The target is a helix-turn-helix domain-containing protein.

Target sequence: MAIPTWLWQGDEGGASRTGTTERDLSAADIERVTAALDVLSDETRREILTVLYGRTEPISYSALQEAVDVRDNGRLNYHLRQLDDLLTVADGTYALNDYGETVLQSVLAQERRLRP

Starting minibinder sequence: SSSSSDEEEELIRKAAFKHAKKEFKKYLRRNGPESAEEARAEFKRIYEAAVPLFRKLLKAASS

Predicted starting complex, target first:
Amino acid sequence: MAIPTWLWQGDEGGASRTGTTERDLSAADIERVTAALDVLSDETRREILTVLYGRTEPISYSALQEAVDVRDNGRLNYHLRQLDDLLTVADGTYALNDYGETVLQSVLAQERRLRP
Amino acid sequence: SSSSSDEEEELIRKAAFKHAKKEFKKYLRRNGPESAEEARAEFKRIYEAAVPLFRKLLKAASS
């Protein structure tokens, strides 16, 4: 399949002038959003967030591990590290923070829109 | 209608476009070559969904 011309032309239209404050005021925010979306590309990490989203209280490591059925502590710990920006971790318990809730809700809404 | 707002919108759309290109590559890998028309329609759907996604998430990231 030939790559459409519009893929090649992205560099011409986007950023004609520097941002609002001599600095790219949104650059760090864009990086944060992009990282969050990349993190949620993994099915296990999406399941972790979905489990936490369904709870009204923070849950323990053991409860989370059982709910997502990831028996290898090393694997679960790796996923939780990748999710750090989206979670609140306190006293050995885990919950979505406000940003994590918004990211998860927005990704799920987008999937419903794209899949009908 | 400020020039600041216009530049912010350009940044959002550029980021959404880059994201849409990544998602489109995943679509092509899953589905293989399809008709060019179907591929263009799918990219348009992906891109149009990515713009409001990035706008919403950038607001949340800056809060």
């Amino acid at each position: 399949m030939a790559i459409p011309t519009w893929l090649w032309q992205g560099d011409e239209g986007g950023a004609s002038r520097t941002g609002t404050t001599e600095r790219d005021l949104s650059a760090a925010d864009i990086e944060r959003v992009t990282a969050a979306l990349d993190v949620l590309s993994d099915e296990t990490r999406r399941e972790i967030l979905t489990v936490l989203y369904g709870r009204t209280e923070p849950i323990s490591y053991s409860a989370l591990q059982e709910a997502v059925d990831v028996r290898d502590n090393g694997r679960l710990n790796y996923h939780l590290r990748q999710l750090d920006d989206l979670l609140t971790v306190a006293d050995g318990t885990y919950a979505l923070n406000d940003y994590g809730e918004t990211v998860l809700q927005s990704v799920l809404a987008q999937e419903r829109r794209l899949r009908p | 209608s400020s020039s600041s707002s216009d530049e912010e919108e350009e940044l959002i759309r550029k980021a959404a476009f880059k994201h849409a290109k990544k998602e489109f590559k995943k679509y092509l890998r899953r589905n293989g070559p399809e008709s060019a028309e179907e591929a263009r329609a799918e990219f348009k759907r992906i891109y149009e969904a990515a713009v409001p996604l990035f706008r919403k998430l950038l607001k949340a990231a800056s809060s």

All structures and binding effects described here are predicted by computation, not measured.

The binder's E8, in helix 1, only grazes target S26. Can you tell how binding shifts, if at all, with E8->T?

Prediction: It shifts upward. T8 still only grazes S26, but binder L11 now rests against that serine, and binder K56 gains a hydrogen bond to target S106, so the benefit may be indirect. This variant becomes the template, the best design so far, on which further changes are made and judged.

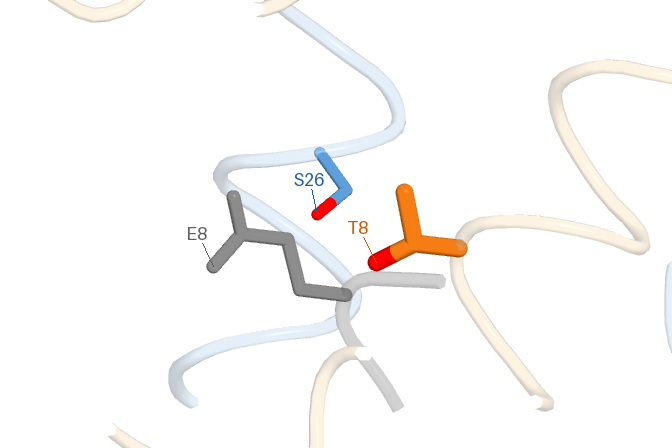
E8->T beside target S26, with the old side chain in gray, the new one in orange and the target in blue. Here and below, any dashes link polar atoms that lie close in one sampled model; the discussion ignores those that don't recur across predictions.

In helix 2, binder P52 has no lasting target contact, while F54 lies against target V33 and L37. True or false: P52->E/F54->M would boost affinity?

Prediction: False; affinity goes down, and the template stands. E52 forms a salt bridge with target R113, and binder L11 reaches target I30, but M54 keeps only V33. Losing the aromatic ring's cover over L37 may outweigh the gains, though the two changes cannot be separated.

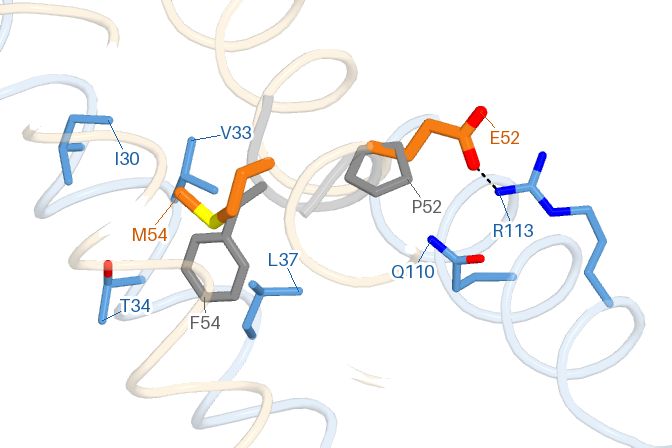
P52->E/F54->M with target I30, V33, T34, L37, Q110 and R113.

Binder A61, near the end of helix 2, touches target Y99 and hydrogen-bonds through its backbone to target R32. Does A61->L help or harm binding?

Prediction: It harms binding greatly. L61 contacts target D29, R32 and Y99, and binder L11 meets target I30, but the backbone bond disappears and binder A60 leaves Y99. The larger side chain probably props the helix end away from the target.

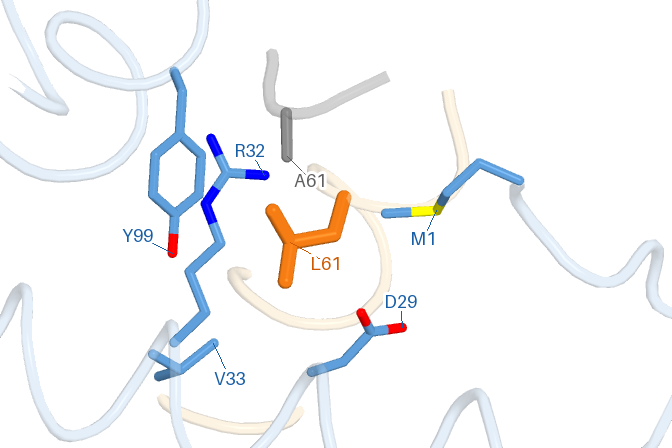
A61->L with target D29, R32, V33 and Y99.

The template therefore keeps A61 beside target R32 and Y99. What is A61->Y likely to do to binding?

Prediction: Likely diminish it sharply. Y61 lies against target D29, R32 and Y99 and makes a hydrogen bond to R32 in place of alanine's backbone bond, while binder L11 loses target S26. As with leucine, added contacts seem a poor exchange for alanine's close fit.

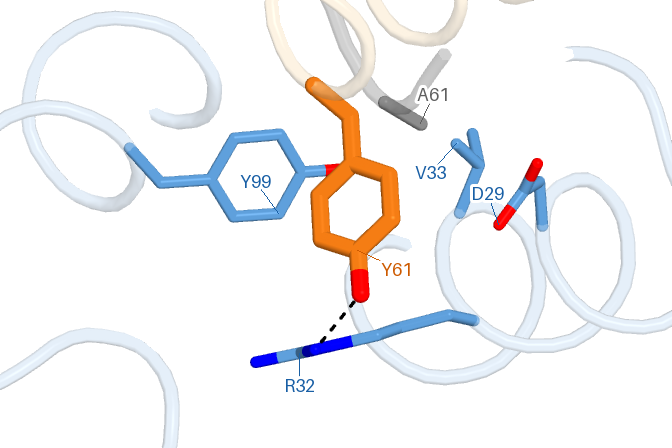
A61->Y with target D29, R32, V33 and Y99.

Binder R45, in helix 2, leans on target L114 and hydrogen-bonds to its backbone, while binder F54 covers target V33 and L37. Tighter or looser binding after R45->K/F54->L?

Prediction: Much looser. The binder can no longer be placed reliably on the target. Lysine keeps arginine's charge but has less reach, and leucine offers less surface than phenylalanine, so either apparently mild change could be responsible.

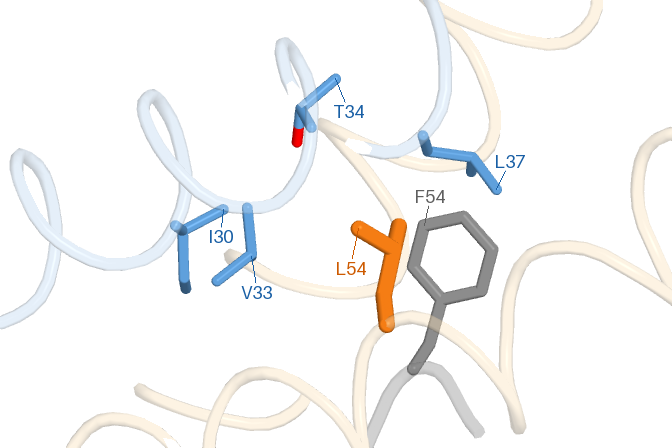
The F54->L change with target I30, V33, T34 and L37.

Binder K14, in helix 1, has no regular partner on the target, whereas L58, in helix 2, sits against target D29 and I30. How does binding shift, if at all, with K14->H/L58->Y?

Prediction: It shifts far downward, leaving no dependable bound arrangement. A bulky tyrosine may crowd the target helix at D29 and I30, although a contribution from H14 cannot be excluded.

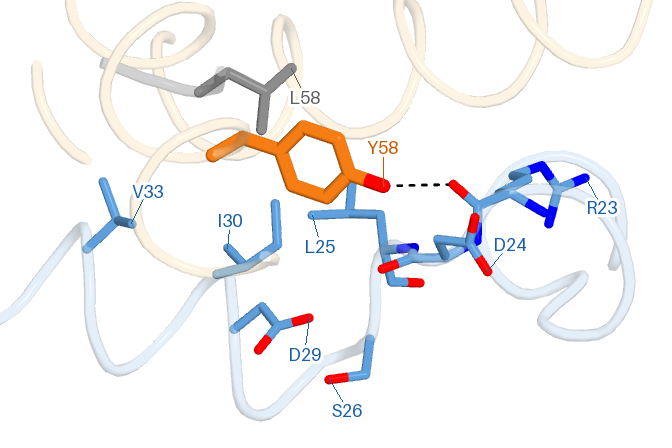
The L58->Y change with target S26, D29, I30 and V33.

Binder S62, at the tip of helix 2, just brushes target D29. True or false: S62->Y would raise affinity?

Prediction: False; affinity falls steeply. Y62 contacts target I3 and R23, and the binder sits differently on the target. The large ring may favor these new partners at the expense of the original fit.

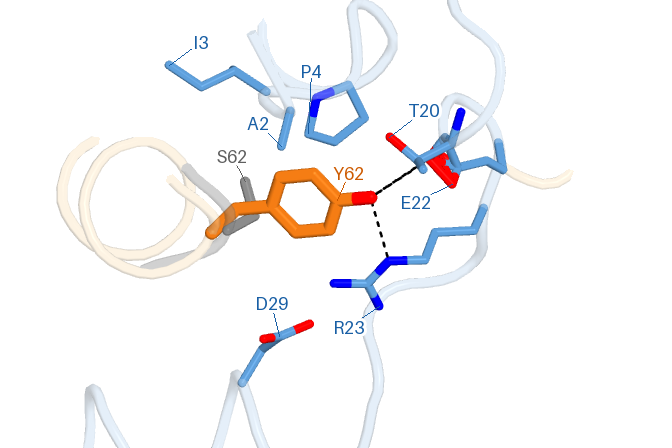
S62->Y with target I3, R23 and D29, the old binder overlaid on the new pose.

Binder K56, within helix 2, hydrogen-bonds to target S106. Plainly put, does K56->P help or harm binding?

Prediction: It harms binding severely. P56 only skims target T102 and S106, and the binder moves, bringing its T8 and L58 against target L25 and its P52 against target R113. Proline cannot donate the lost hydrogen bond and, lacking a backbone amide hydrogen, probably distorts the helix too.

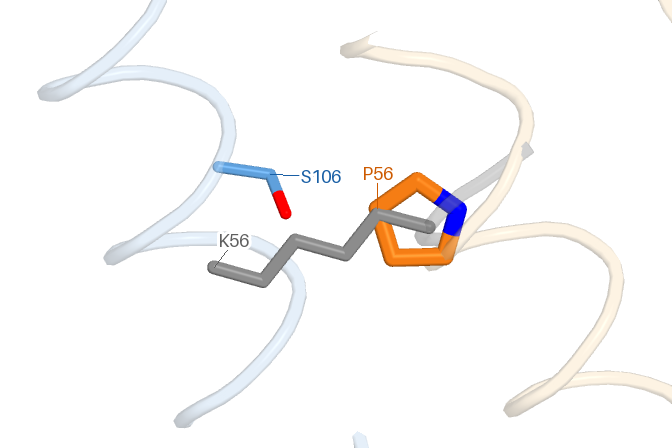
K56->P with target S106, the old binder overlaid on the new pose.

Binder L53 nestles among target L37, S106 and Q110, and binder A61 adjoins target R32 and Y99. What is L53->K/A61->E likely to do to binding?

Prediction: Likely weaken it greatly, with no trustworthy model of the complex emerging. Both changes put a charge where a nonpolar side chain meets the target. Stripping water from either charge could be costly, even with target R32 near the glutamate.

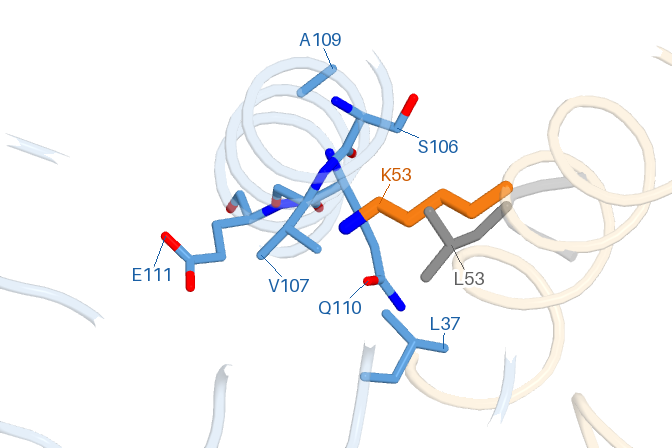
The L53->K change with target L37, S106 and Q110, the variant overlaid on the template's pose.

The template's L58 rests on target D29 and I30. Tighter or looser binding after L58->D alone?

Prediction: Far looser, and the binder finds no convincing position. Aspartate removes the nonpolar surface that meets I30 and would put a negative charge beside D29. Lost packing and repulsion are both plausible causes.

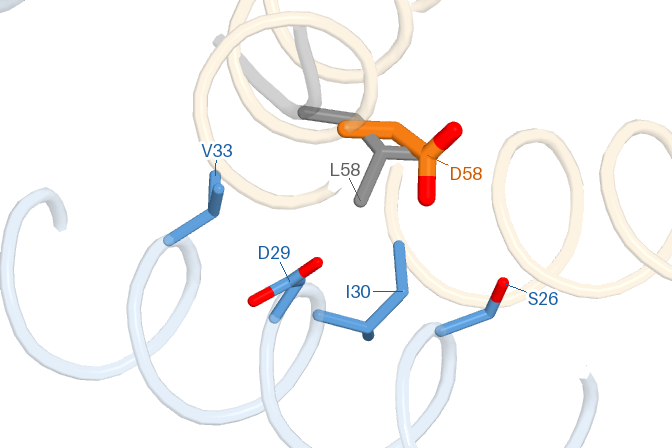
L58->D with target S26, D29, I30 and V33, the variant overlaid on the template's pose.

Binder S62 makes only glancing contact with target D29. Can you say how binding shifts, if at all, with S62->N?

Prediction: It shifts downward. N62 settles against D29, and binder L11 trades target S26 for I30. These contacts do not explain the loss, though both larger residues tried here fare worse than serine.

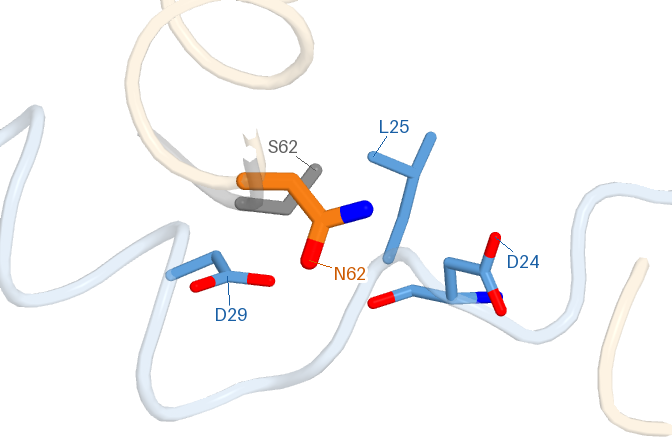
S62->N with target D24, L25 and D29, the old binder overlaid on the new pose.

In helix 2, binder A49 touches target Q110 and L114, and binder L53 touches target L37, S106 and Q110. True or false: A49->L/L53->I would boost affinity?

Prediction: False; affinity goes down. L49 adds target E111 and I53 adds target V107, but the binder repositions. Its R45 loses all hold on L114, and its E23 approaches the similarly charged target D38. Extra bulk at 49 or altered branching at 53 may lever the helix out of place.

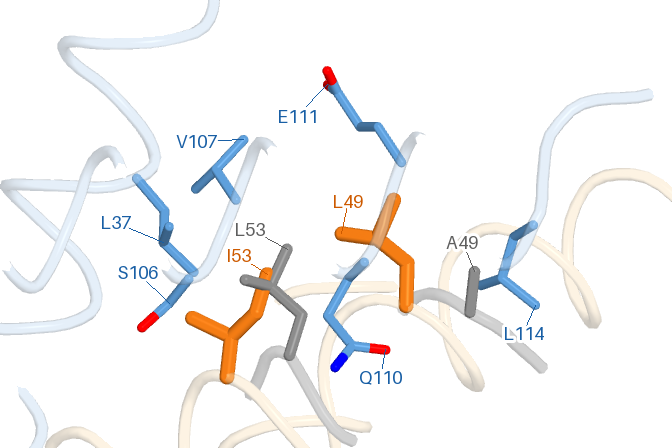
A49->L/L53->I with target L37, S106, V107, Q110, E111 and L114.

Binder L58 meets target D29 and I30, one helical turn from where A61 meets target R32 and Y99. Does L58->M/A61->E help or harm binding?

Prediction: It harms binding badly, and the binder's placement becomes uncertain. Both variants containing E61 behave this way, which fits a need for a small residue there. Neither isolates it, however, and flexible methionine may also fit poorly.

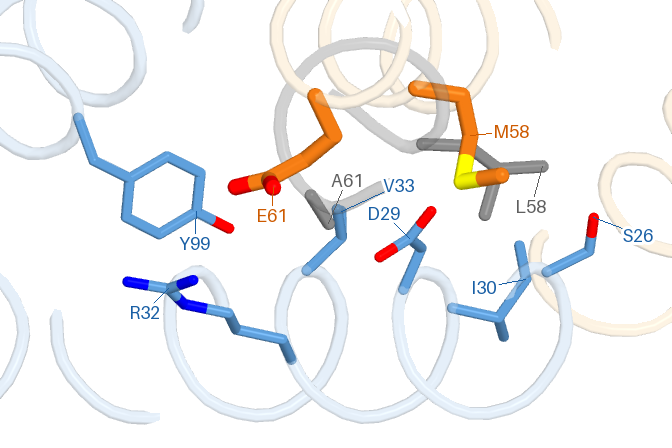
L58->M/A61->E with target D29, I30, R32 and Y99.

Binder F24, in helix 1, makes no consistent contact with the target. What is F24->L likely to do to binding?

Prediction: Likely enhance it, so L24 joins T8 in the template. L24 has no consistent contact in this variant either. Elsewhere, binder L11 gains contact with target R23, while binder K14 comes near that same positive residue, normally an unfavorable pairing. The contacts offer no clear reason for the gain.

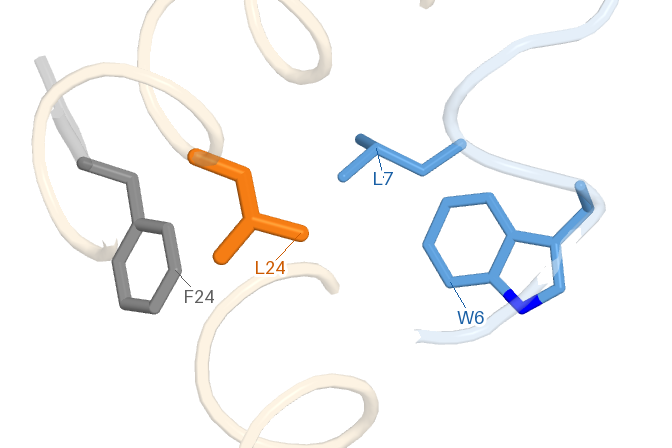
F24->L with target W6 and L7.

In this template, binder L53 still lies among target L37, S106 and Q110. Tighter or looser binding after L53->T?

Prediction: Looser. T53 hydrogen-bonds to target Q110 and R113 but gives up S106. Binder E42 gains a salt bridge with target R115, and binder A49 a backbone bond to R113, yet binder R45 leaves target L114 and sits near the positive R115. The new polar links apparently cannot replace leucine's fit and the R45 anchor.

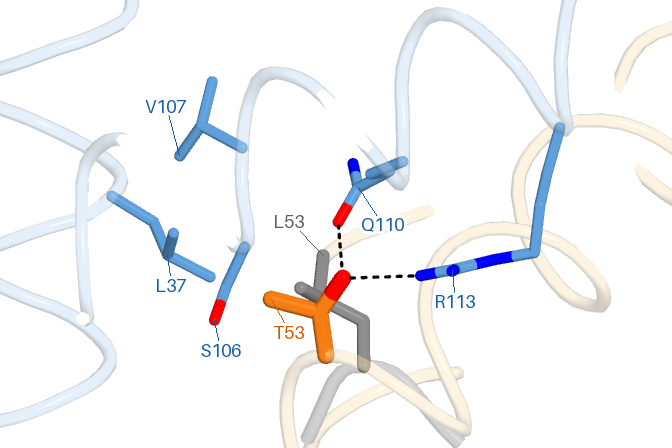
L53->T with target L37, S106, V107, Q110 and R113.

Binder R40 and F43, both in helix 2, lack persistent target contacts in the template. How does binding shift, if at all, with R40->T/F43->N?

Prediction: It shifts steeply downward, with no reliable bound structure. Direct contacts do not account for this. Threonine and asparagine are relatively poor helix formers, and removing phenylalanine might weaken the binder's core, so the fold itself may suffer.

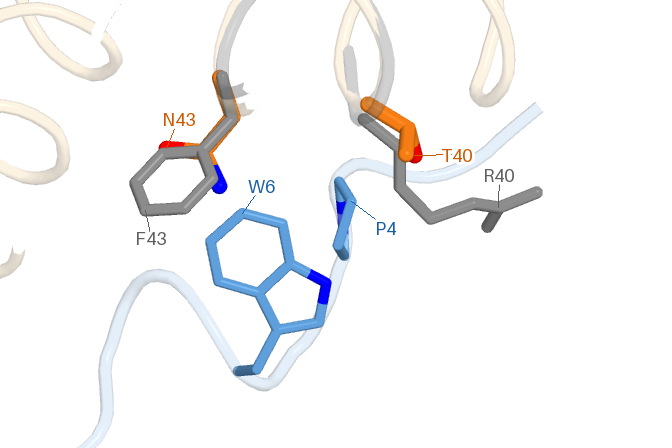
R40->T/F43->N with target P4 and W6, the variant overlaid on the template's pose.

Binder A60, late in helix 2, tucks against target Y99 and T102. True or false: A60->F would increase affinity?

Prediction: False; affinity drops a long way. F60 keeps the same partners, but binder L11 loses target R23 and S26, and binder K14 moves away from R23. Accommodating the ring may tilt the binder enough to loosen helix 1.

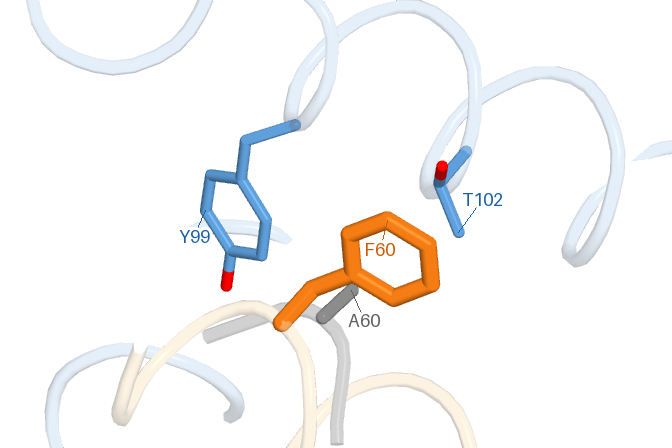
A60->F with target Y99 and T102.

Binder F54 covers target V33 and L37, and binder L58 contacts target D29 and I30. Does F54->Y/L58->V help or harm binding?

Prediction: It helps, and both changes enter the template. Y54 retains V33 and L37, adds I30 and hydrogen-bonds to target T34, while V58 keeps only I30. Binder L11 and I12 also close onto I30, and binder T8 onto target S26, although binder L57 loses L37. Tyrosine's hydroxyl seems to suit the polar edge of this hydrophobic patch, and compact valine may let helix 1 approach, but neither change can be credited alone.

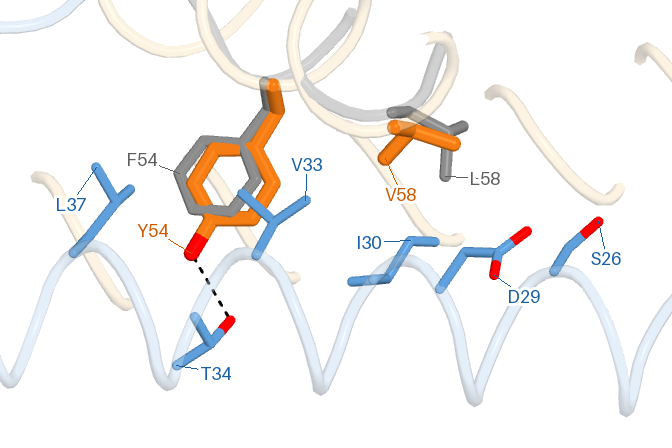
F54->Y/L58->V with target S26, D29, I30, V33, T34 and L37.

With Y54 and V58 in place, binder A61 still touches target Y99 and bonds through its backbone to target R32. What is A61->L likely to do to binding in this setting?

Prediction: Likely diminish it. L61 again contacts target D29, R32 and Y99, at the cost of the backbone bond and binder A60's contact with Y99. Binder Y54 and K56 gain packing against target T34 and S106, respectively, which may cushion the loss, but the template keeps alanine.

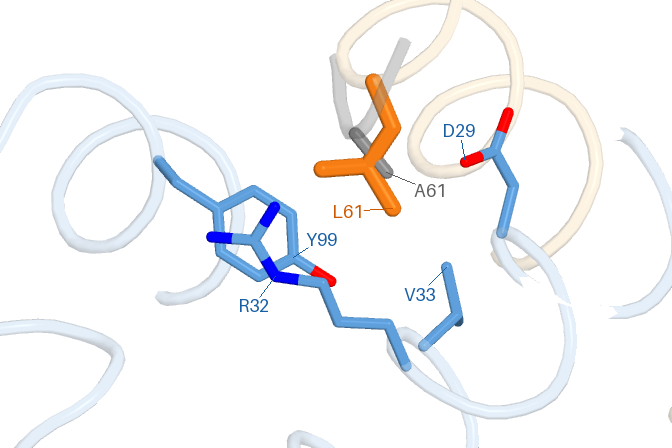
A61->L in the updated template, with target D29, R32, V33 and Y99.

The best design overall carries E8->T/F24->L/F54->Y/L58->V and is predicted to bind far better than the starting design, with a confidently modelled interface.

Final sequence: SSSSSDETEELIRKAAFKHAKKELKKYLRRNGPESAEEARAEFKRIYEAAVPLYRKLVKAASS

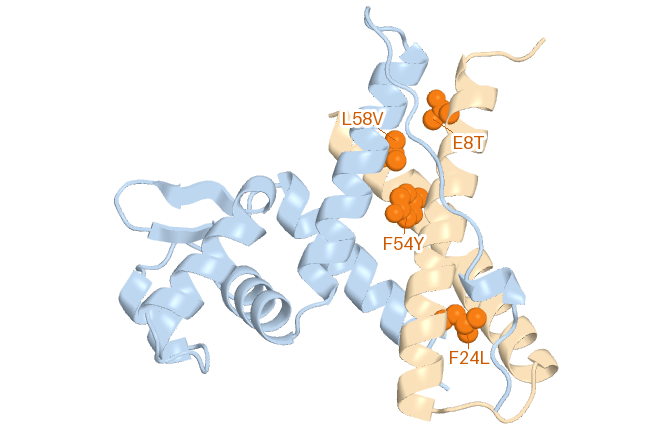
The whole final complex, with the target in pale blue, the binder in pale orange and the side chains that differ from the start as orange spheres.

The predictions favor a binder that covers the target's hydrophobic stripe of I30, V33 and L37. Helix 2 does this with leucines at 53 and 57, an aromatic ring at 54 and an aliphatic residue at 58. The best pairing tried is V58 with Y54, which also hydrogen-bonds to target T34. Helix 1 completes the cover with L11, I12 and H19. Small residues are favored at binder positions 60 to 62, where A60 and A61 fit against target Y99, and possibly at 49.

Around this center, the favored design has polar anchors: binder T8 to target S26, K22 to target D38, R45 to the backbone of target L114, K56 to target S106, and the A61 backbone to target R32. In the final model, the binder's nonpolar L24 and F43 also meet target L7 and W6, respectively, although these contacts are not steady in the earlier templates.

The predictions argue against bulk at the end of helix 2, proline at 56, a polar residue at 53, aspartate at 58 and, less certainly, removing the ring at 54. Above all, they favor extra contacts only when the existing close packing and anchors are largely preserved.